User: The target is a bacterial SDR family oxidoreductase: MSADQFYKTYLVSGASRGIGRAISERLLAADCRVVGIGRHFDATLGEHPGFDPVALDLSQLDELPDQFKLLRKRFPVIDGVICVAGYGRFGSLEQFSHQQIRALIDLNLTSQILLAAAFLPALKRQGHGNLLFIGSEAALSGGRNGAVYCASKFALRGFAQSLREECSASGVRVGIVNPGMVATDFFQALEFRPGSSSEQHLTPQDVADAVWLMLNARQGAVVDEINLSPQKRVIEFGRPDSGPADEERGPRKRN

The starting minibinder is: MTREERKAEARREYERSESQLARVEDSYRRYEAAGTLNEDQRQFHAMAITYLQILMAELEEEMAQ

A model of the two together, with the target as the first chain:
């Protein structure tokens, strides 16, 4: 495949669904090549001519250095890396096993550090490029029962800040997006959902647009951090009957 | 709206959010115990818990004005 057909080439982790998929789709729509890391890809994305699917489990830390070395050989020119992987786990600290603690840190933090470390030398040799992370509002404020999860997100934010300083002289831009609650298909099996009107939730596209803004800033400017939240903070519970018009929303929202 | 009316509204919203947080946390515990959460659903629970805790902290500040 000829790289001359694409505006830029980006590596996106967590690319198969959710926020990572939305970022991949946004980049493809802008005529970028996307190398997408994920476990499984459907045909719509996986067969897109600008998309290169890479089946890889980011939780398997011991395998990652060798797998990333193969990726660097296969894709020697990458204009940026966008790191998306992660999951949450909540509970009082004494209820966590040591395996649960390690697994959360391994995926949310260590895997992203390894991904960044694998590609940063090439970005620095180019003298330009982007290294972006998707954090969370949990990177900004610690909450009850979230000690390990919040620690992983705070650490990711701190890691991005330190790399930003290291990369100033090299021309590599480093940033992080910290979204609030994003409406994804994952809530369909759950007892709650984001608020149903467009002002009451973020979309994966909102996060993708923030990433696009960071990637397309003038080369002399770096967007260090974007914090996104919905205009109105609404979570809905119960049945999805005629709509979310119950009193819990408050009178002002109805008018 | 007067300052007293704003504080009363913030208190009602805080109490609603506190109840919602308890429900999300209970949902998480039940599904976790049953072993029925995939990693994406875990992330969605985490986003909801974080969101409600931040909202409650903001409402506490408003009630303290």
């Amino acid at each position: 495949m000829s790289a001359d057909q694409f505006y830029k080439t980006y590596l996106v982790s967590g690319a198969s669904r959710g926020i990572g998929r939305a970022i991949s789709e946004r980049l493809l729509a802008a005529d970028c090549r996307v190398v997408g890391i994920g476990r499984h890809f459907d045909a719509t994305l996986g067969e897109h001519p600008g998309f290169d699917p890479v089946a890889l489990d980011l939780s398997q830390l011991d395998e990652l250095p060798d797998q990333f070395k193969l990726l660097r050989k296969r894709f020697p020119v990458i204009d940026g890396v966008i790191c998306v992987a992660g999951y949450g786990r909540f509970g009082s600290l004494e209820q966590f096993s040591h395996q649960q603690i390690r697994a959360l840190i391994d995926l949310n933090l260590t895997s992203q550090i390894l991904l960044a470390a694998a590609f940063l030398p090439a970005l620095k040799r180019q003298g330009h490029g982007n290294l972006l992370f998707i954090g969370s509002e949990a990177a900004l404020s610690g909450g009850r029962n979230g000690a390990v999860y919040c620690a992983s997100k705070f650490a990711l934010r701190g890691f991005a800040q330190s790399l930003r300083e290291e990369c100033s002289a090299s021309g590599v831009r480093v940033g992080i997006v910290n979204p609030g609650m994003v409406a994804t298909d994952f809530f369909q099996a759950l007892e709650f959902r984001p608020g149903s009107s467009s002002e009451q939730h973020l979309t994966p596209q909102d996060v993708a647009d923030a990433v696009w803004l960071m990637l397309n800033a003038r080369q002399g400017a770096v967007v260090d951090e974007i914090n996104l939240s919905p205009q109105k903070r609404v979570i809905e519970f119960g049945r999805p009957d005629s709509g979310p018009a119950d009193e819990e929303r408050g009178p002002r929202k109805r008018n | 709206m007067t300052r007293e009316e704003r504080k009363a509204e913030a208190r009602r919203e805080y109490e609603r959010s506190e109840s919602q947080l308890a429900r999300v946390e209970d949902s998480y515990r039940r599904y976790e115990a049953a072993g029925t959460l995939n990693e994406d659903q875990r992330q969605f629970h985490a986003m909801a818990i974080t969101y409600l805790q931040i909202l409650m902290a903001e409402l506490e500040e408003e009630m303290a004005q």

Where do they meet?

Expert: Binder helix 2 runs from target R17 and Y87, past M181 and F187, to R233. Helix 1 touches target F90, F192 and F237. All structures and binding effects here are inferred by computation, not observed.

User: Binder Y51, in helix 2, packs against target M181, P230, R233 and I235 and hydrogen-bonds to the R233 and V234 backbones. What does Y51H do?

Expert: It is predicted to be very helpful and enters the parent sequence. Histidine keeps those contacts except P230 and the R233 hydrogen bond, while binder I54 gains packing against R233. The smaller ring may fit more comfortably.

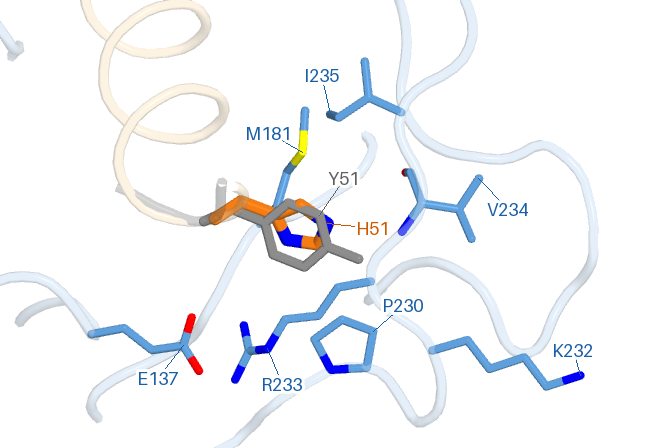
Y51H near target M181, R233 and I235, with the old side chain gray, the new one orange and target residues blue. Throughout, dashed lines are the polar contacts of just the one model drawn; the description keeps to bonds found in a majority of the models.

User: And E39R, where the glutamate rests on target Y87?

Expert: The mutation is predicted to be harmless, with no gain, so it is set aside. Arginine keeps Y87 and reaches target L107, but repulsion from the target's own R39 may offset that.

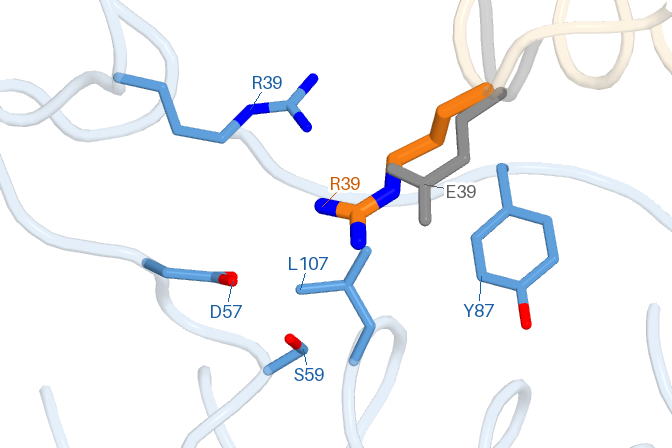
E39R with target R39, Y87 and L107.

User: Binder A46 lies against target G88, F90 and Y149. How does A46R fare?

Expert: This variant is predicted to be very harmful. Position 46 loses F90, and binder R42 loses target Y87. A long, charged side chain probably crowds this spot.

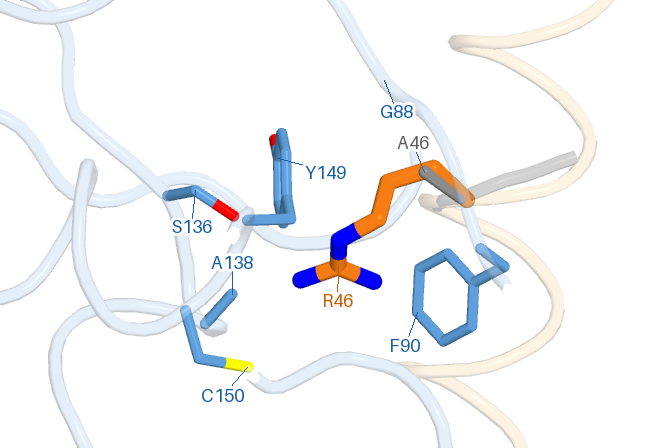
A46R among target G88, F90 and Y149.

User: What about F44I/L55Y? Binder F44 touches target M181, F187, L190 and F192 through P194, while L55 touches target R233.

Expert: Together they are predicted to be harmful. Isoleucine contacts target F186, F187 and L190, and tyrosine stays on R233. Neither mutation can be blamed individually.

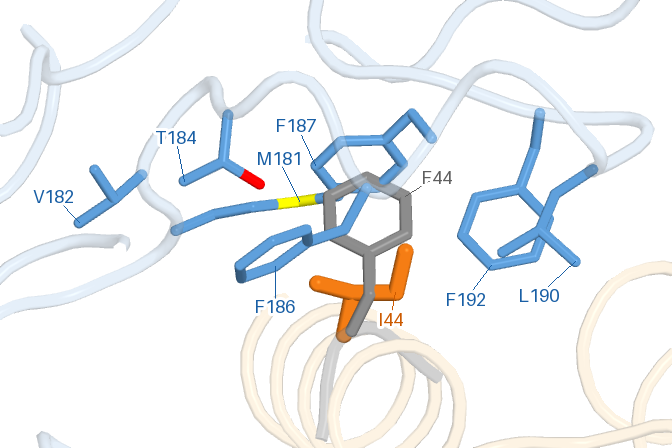
F44I near target F186, F187 and L190.

User: Binder D40 forms a salt bridge with target R17 and packs against F186. What happens with D40N?

Expert: The swap is predicted to be harmful. Asparagine keeps F186 but loses the bridge. Since the side chains are similar in size, the charge likely matters.

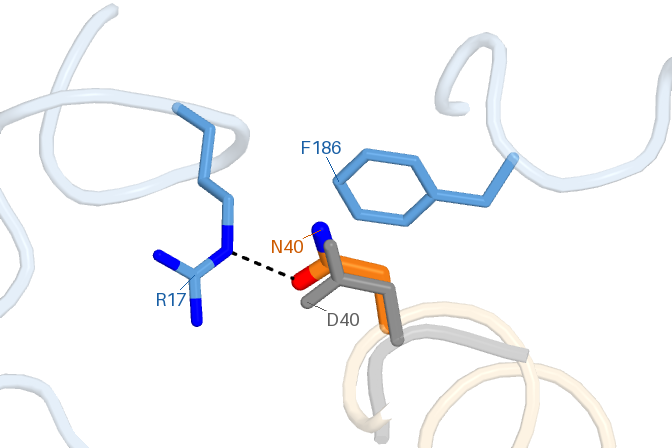
D40N beside target R17 and F186.

User: Binder S27 grazes target E191 and F192, R42 rests on Y87 near the like-charged R89, and A46 meets G88, F90 and Y149. What of S27G/R42Y/A46S?

Expert: The trio is predicted to be harmless but no better, and is not kept. Glycine makes no lasting contact, tyrosine packs and hydrogen-bonds with target R89, and serine retains alanine's partners. Gains and losses could be cancelling.

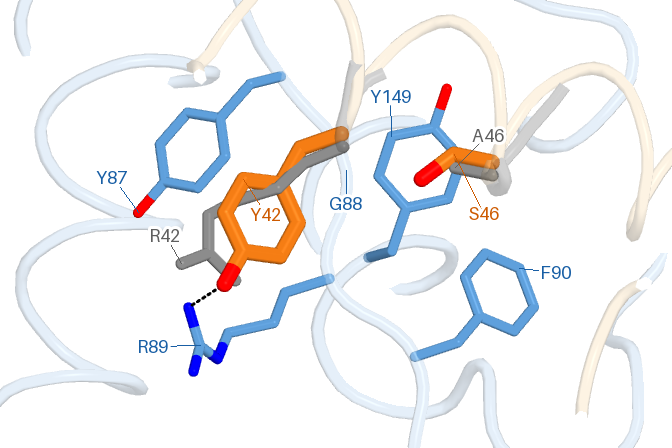
R42Y and A46S near target Y87, R89, F90 and Y149.

User: How about F44A, replacing the ring that touches target M181, F187, L190 and F192 through P194?

Expert: It is predicted to be helpful and joins the parent sequence. Alanine touches only target F186 and F187. Binder Q43 shifts from target Y87 to F186, and binder E39 gains a salt bridge with target R39. Removing bulk may let the helix settle better despite the lost packing.

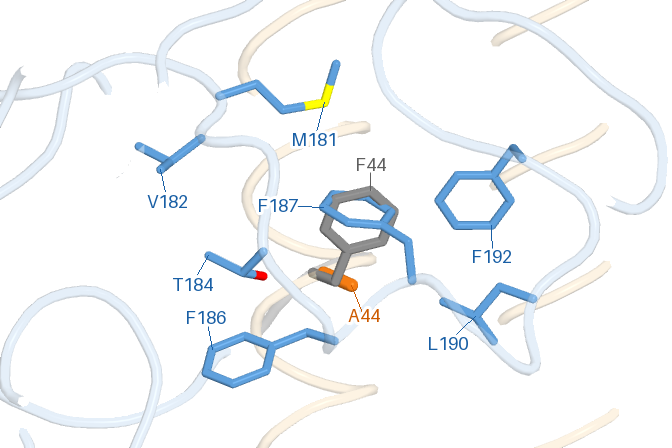
F44A near target F186, F187 and F192.

User: With binder E39 now paired with target R39, what does E39S do?

Expert: The change is predicted to be harmless, without benefit, so glutamate stays. Serine only brushes target Y87, suggesting the bridge contributes little.

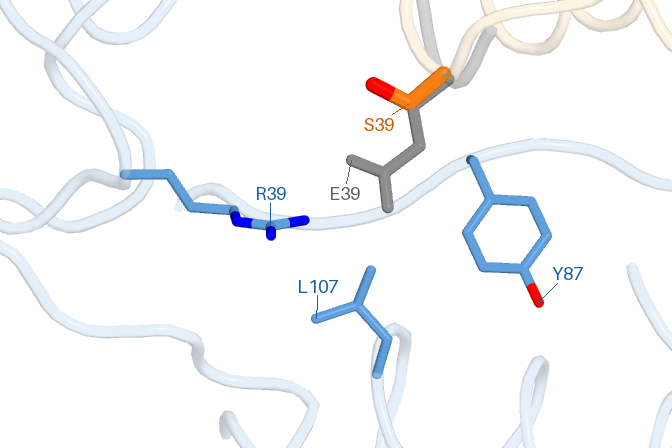
E39S with target R39 and Y87.

User: Y31, in helix 1, leans on target L190, while A57, in helix 2, has no stable contact. And Y31R/A57K?

Expert: This pair is predicted to be helpful, and both carry forward. Arginine keeps L190, hydrogen-bonds to the target A189 backbone and forms a salt bridge with E191. Lysine hydrogen-bonds to target S141 and the G142 backbone. Either set of new polar contacts could explain the gain.

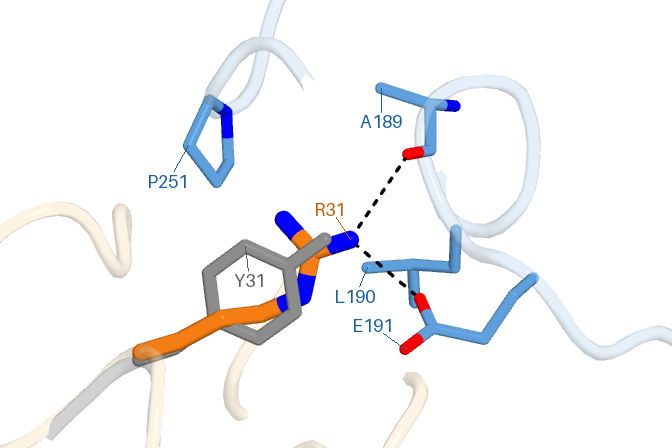
Y31R beside target A189, L190 and E191.

User: Binder E39 now only skims target R39, Y87 and L107. H45 contacts target L190 and F192, and M47 contacts M181, V182 and F187. What does E39R/H45V/M47Q give?

Expert: The combination is predicted to be helpful and updates the parent sequence. Arginine packs against target R39, Y87 and L107 and pairs with D57, despite the nearby like charge. Valine keeps F192. Glutamine keeps M181 and hydrogen-bonds to the V182 backbone. E39R alone was neutral earlier, so the other mutations may matter more, but neither is isolated.

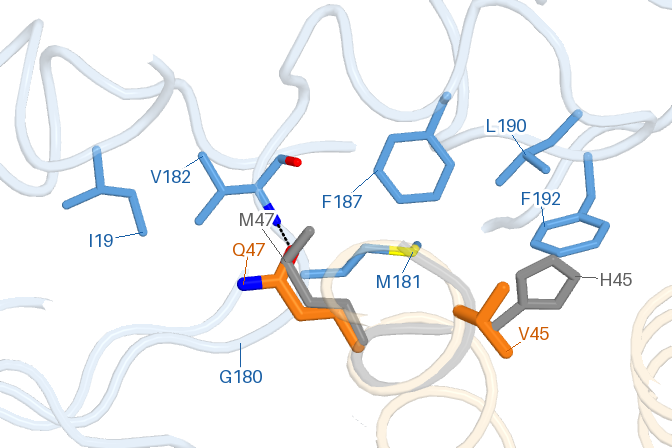
H45V and M47Q near target M181, V182 and F192.

User: Binder A44 sits against target F186 and F187. What about A44V?

Expert: Valine is predicted to be harmless, though no improvement, and alanine remains. It touches the same two rings, so a little extra bulk seems tolerated.

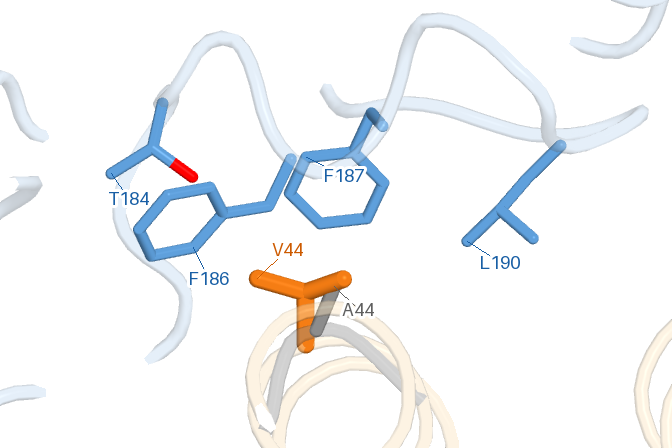
A44V next to target F186 and F187.

User: Binder S27 now hydrogen-bonds to target E191, and T50 packs against target E137 and A138. How does S27H/T50S do?

Expert: Overall it is predicted to be harmless, changing too little to be adopted. Histidine packs against target L190, E191 and F192, while binder R31 loses its L190 packing and E191 bridge. Serine makes only light contact. New packing may balance the losses.

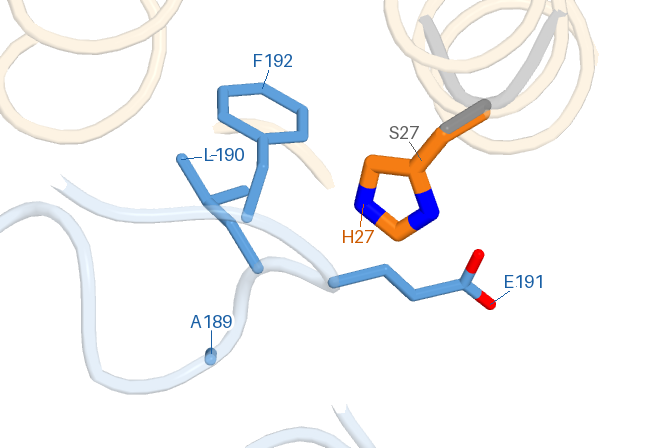
S27H near target L190, E191 and F192.

User: What about Y28I/D40V/A48W? Binder Y28 packs against target F90 and bonds to its backbone, D40 holds R17 and F186, and A48 touches F192.

Expert: This set is predicted to be very harmful. Isoleucine trades F90 for F192, and valine loses the R17 bridge. Tryptophan contacts target M181, F187, F192, R193 and I235, possibly crowding them. The lost bridge echoes D40N, but the blame cannot be apportioned.

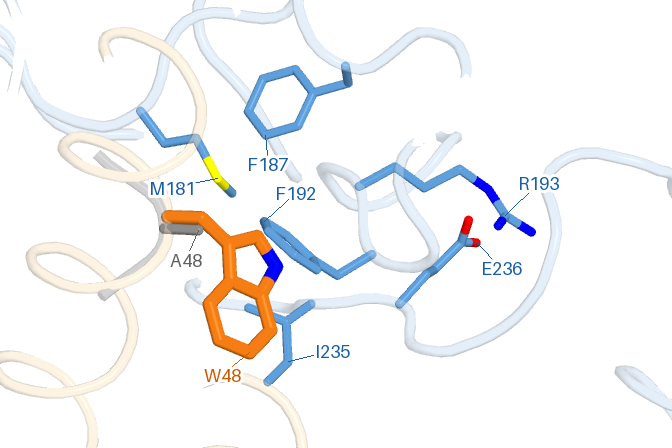
A48W among target M181, F187, F192 and I235.

User: Binder R31 engages target A189, L190 and E191. And R31H?

Expert: Histidine is predicted to be harmless, with no advantage, so arginine stays. It keeps L190 and hydrogen-bonds to E191, losing the A189 bond. A salt bridge here appears optional.

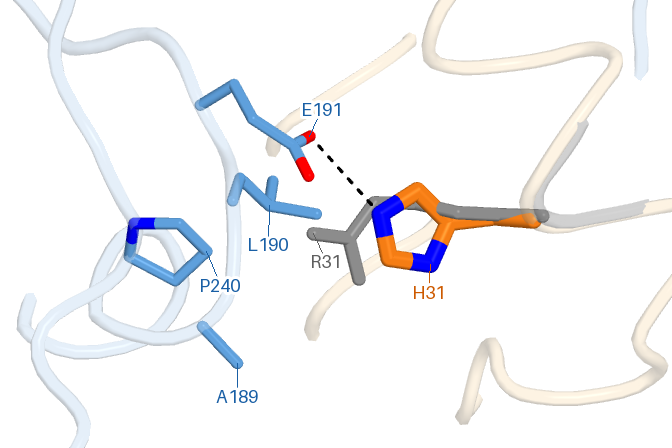
R31H beside target A189, L190 and E191.

User: Binder R42 rests on target Y87, near R89, and shares a backbone hydrogen bond with G88. I54 packs against target E137 and R233. What does R42P/I54E do?

Expert: The variant is predicted to be harmful. Proline touches Y87 and G88 but loses the hydrogen bond, glutamate keeps only R233, and binder Y28 loses target F90. Proline lacks a backbone NH and may distort the helix, while glutamate may be repelled by E137. Either could be responsible.

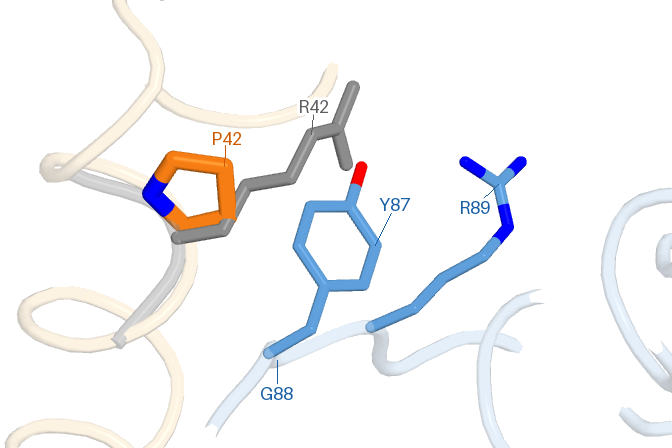
R42P near target Y87, G88 and R89.

User: Which design comes out best?

Expert: The one carrying Y31R/E39R/F44A/H45V/M47Q/Y51H/A57K, predicted to bind far better than the start, with a confidently modelled interface: MTREERKAEARREYERSESQLARVEDSYRRREAAGTLNRDQRQAVAQAITHLQILMKELEEEMAQ

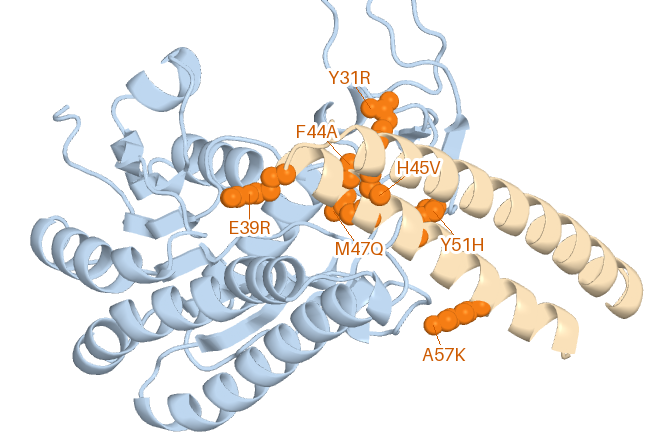
The final complex, with the target pale blue, the binder pale orange and side chains that differ from the start as orange spheres.

User: So what does this target want from a binder?

Expert: The predictions most clearly favor histidine over tyrosine at binder position 51, against target M181, R233 and I235, and a small residue at 44, against F186 and F187. They also favor aspartate at 40 for target R17 and a small side chain at 46, beside F90 and Y149.

With support only from combined mutations, they favor polar side chains at binder 31, 47 and 57, reaching target E191, the V182 backbone and S141, respectively, along with valine at 45. Binder Y28 on target F90 and I54 on E137 and R233 seem worth keeping, while position 39 is permissive.

They argue against arginine at 46 and against removing the charge at 40. Tryptophan at 48, proline at 42 and glutamate at 54 are also suspect, though none is tested alone.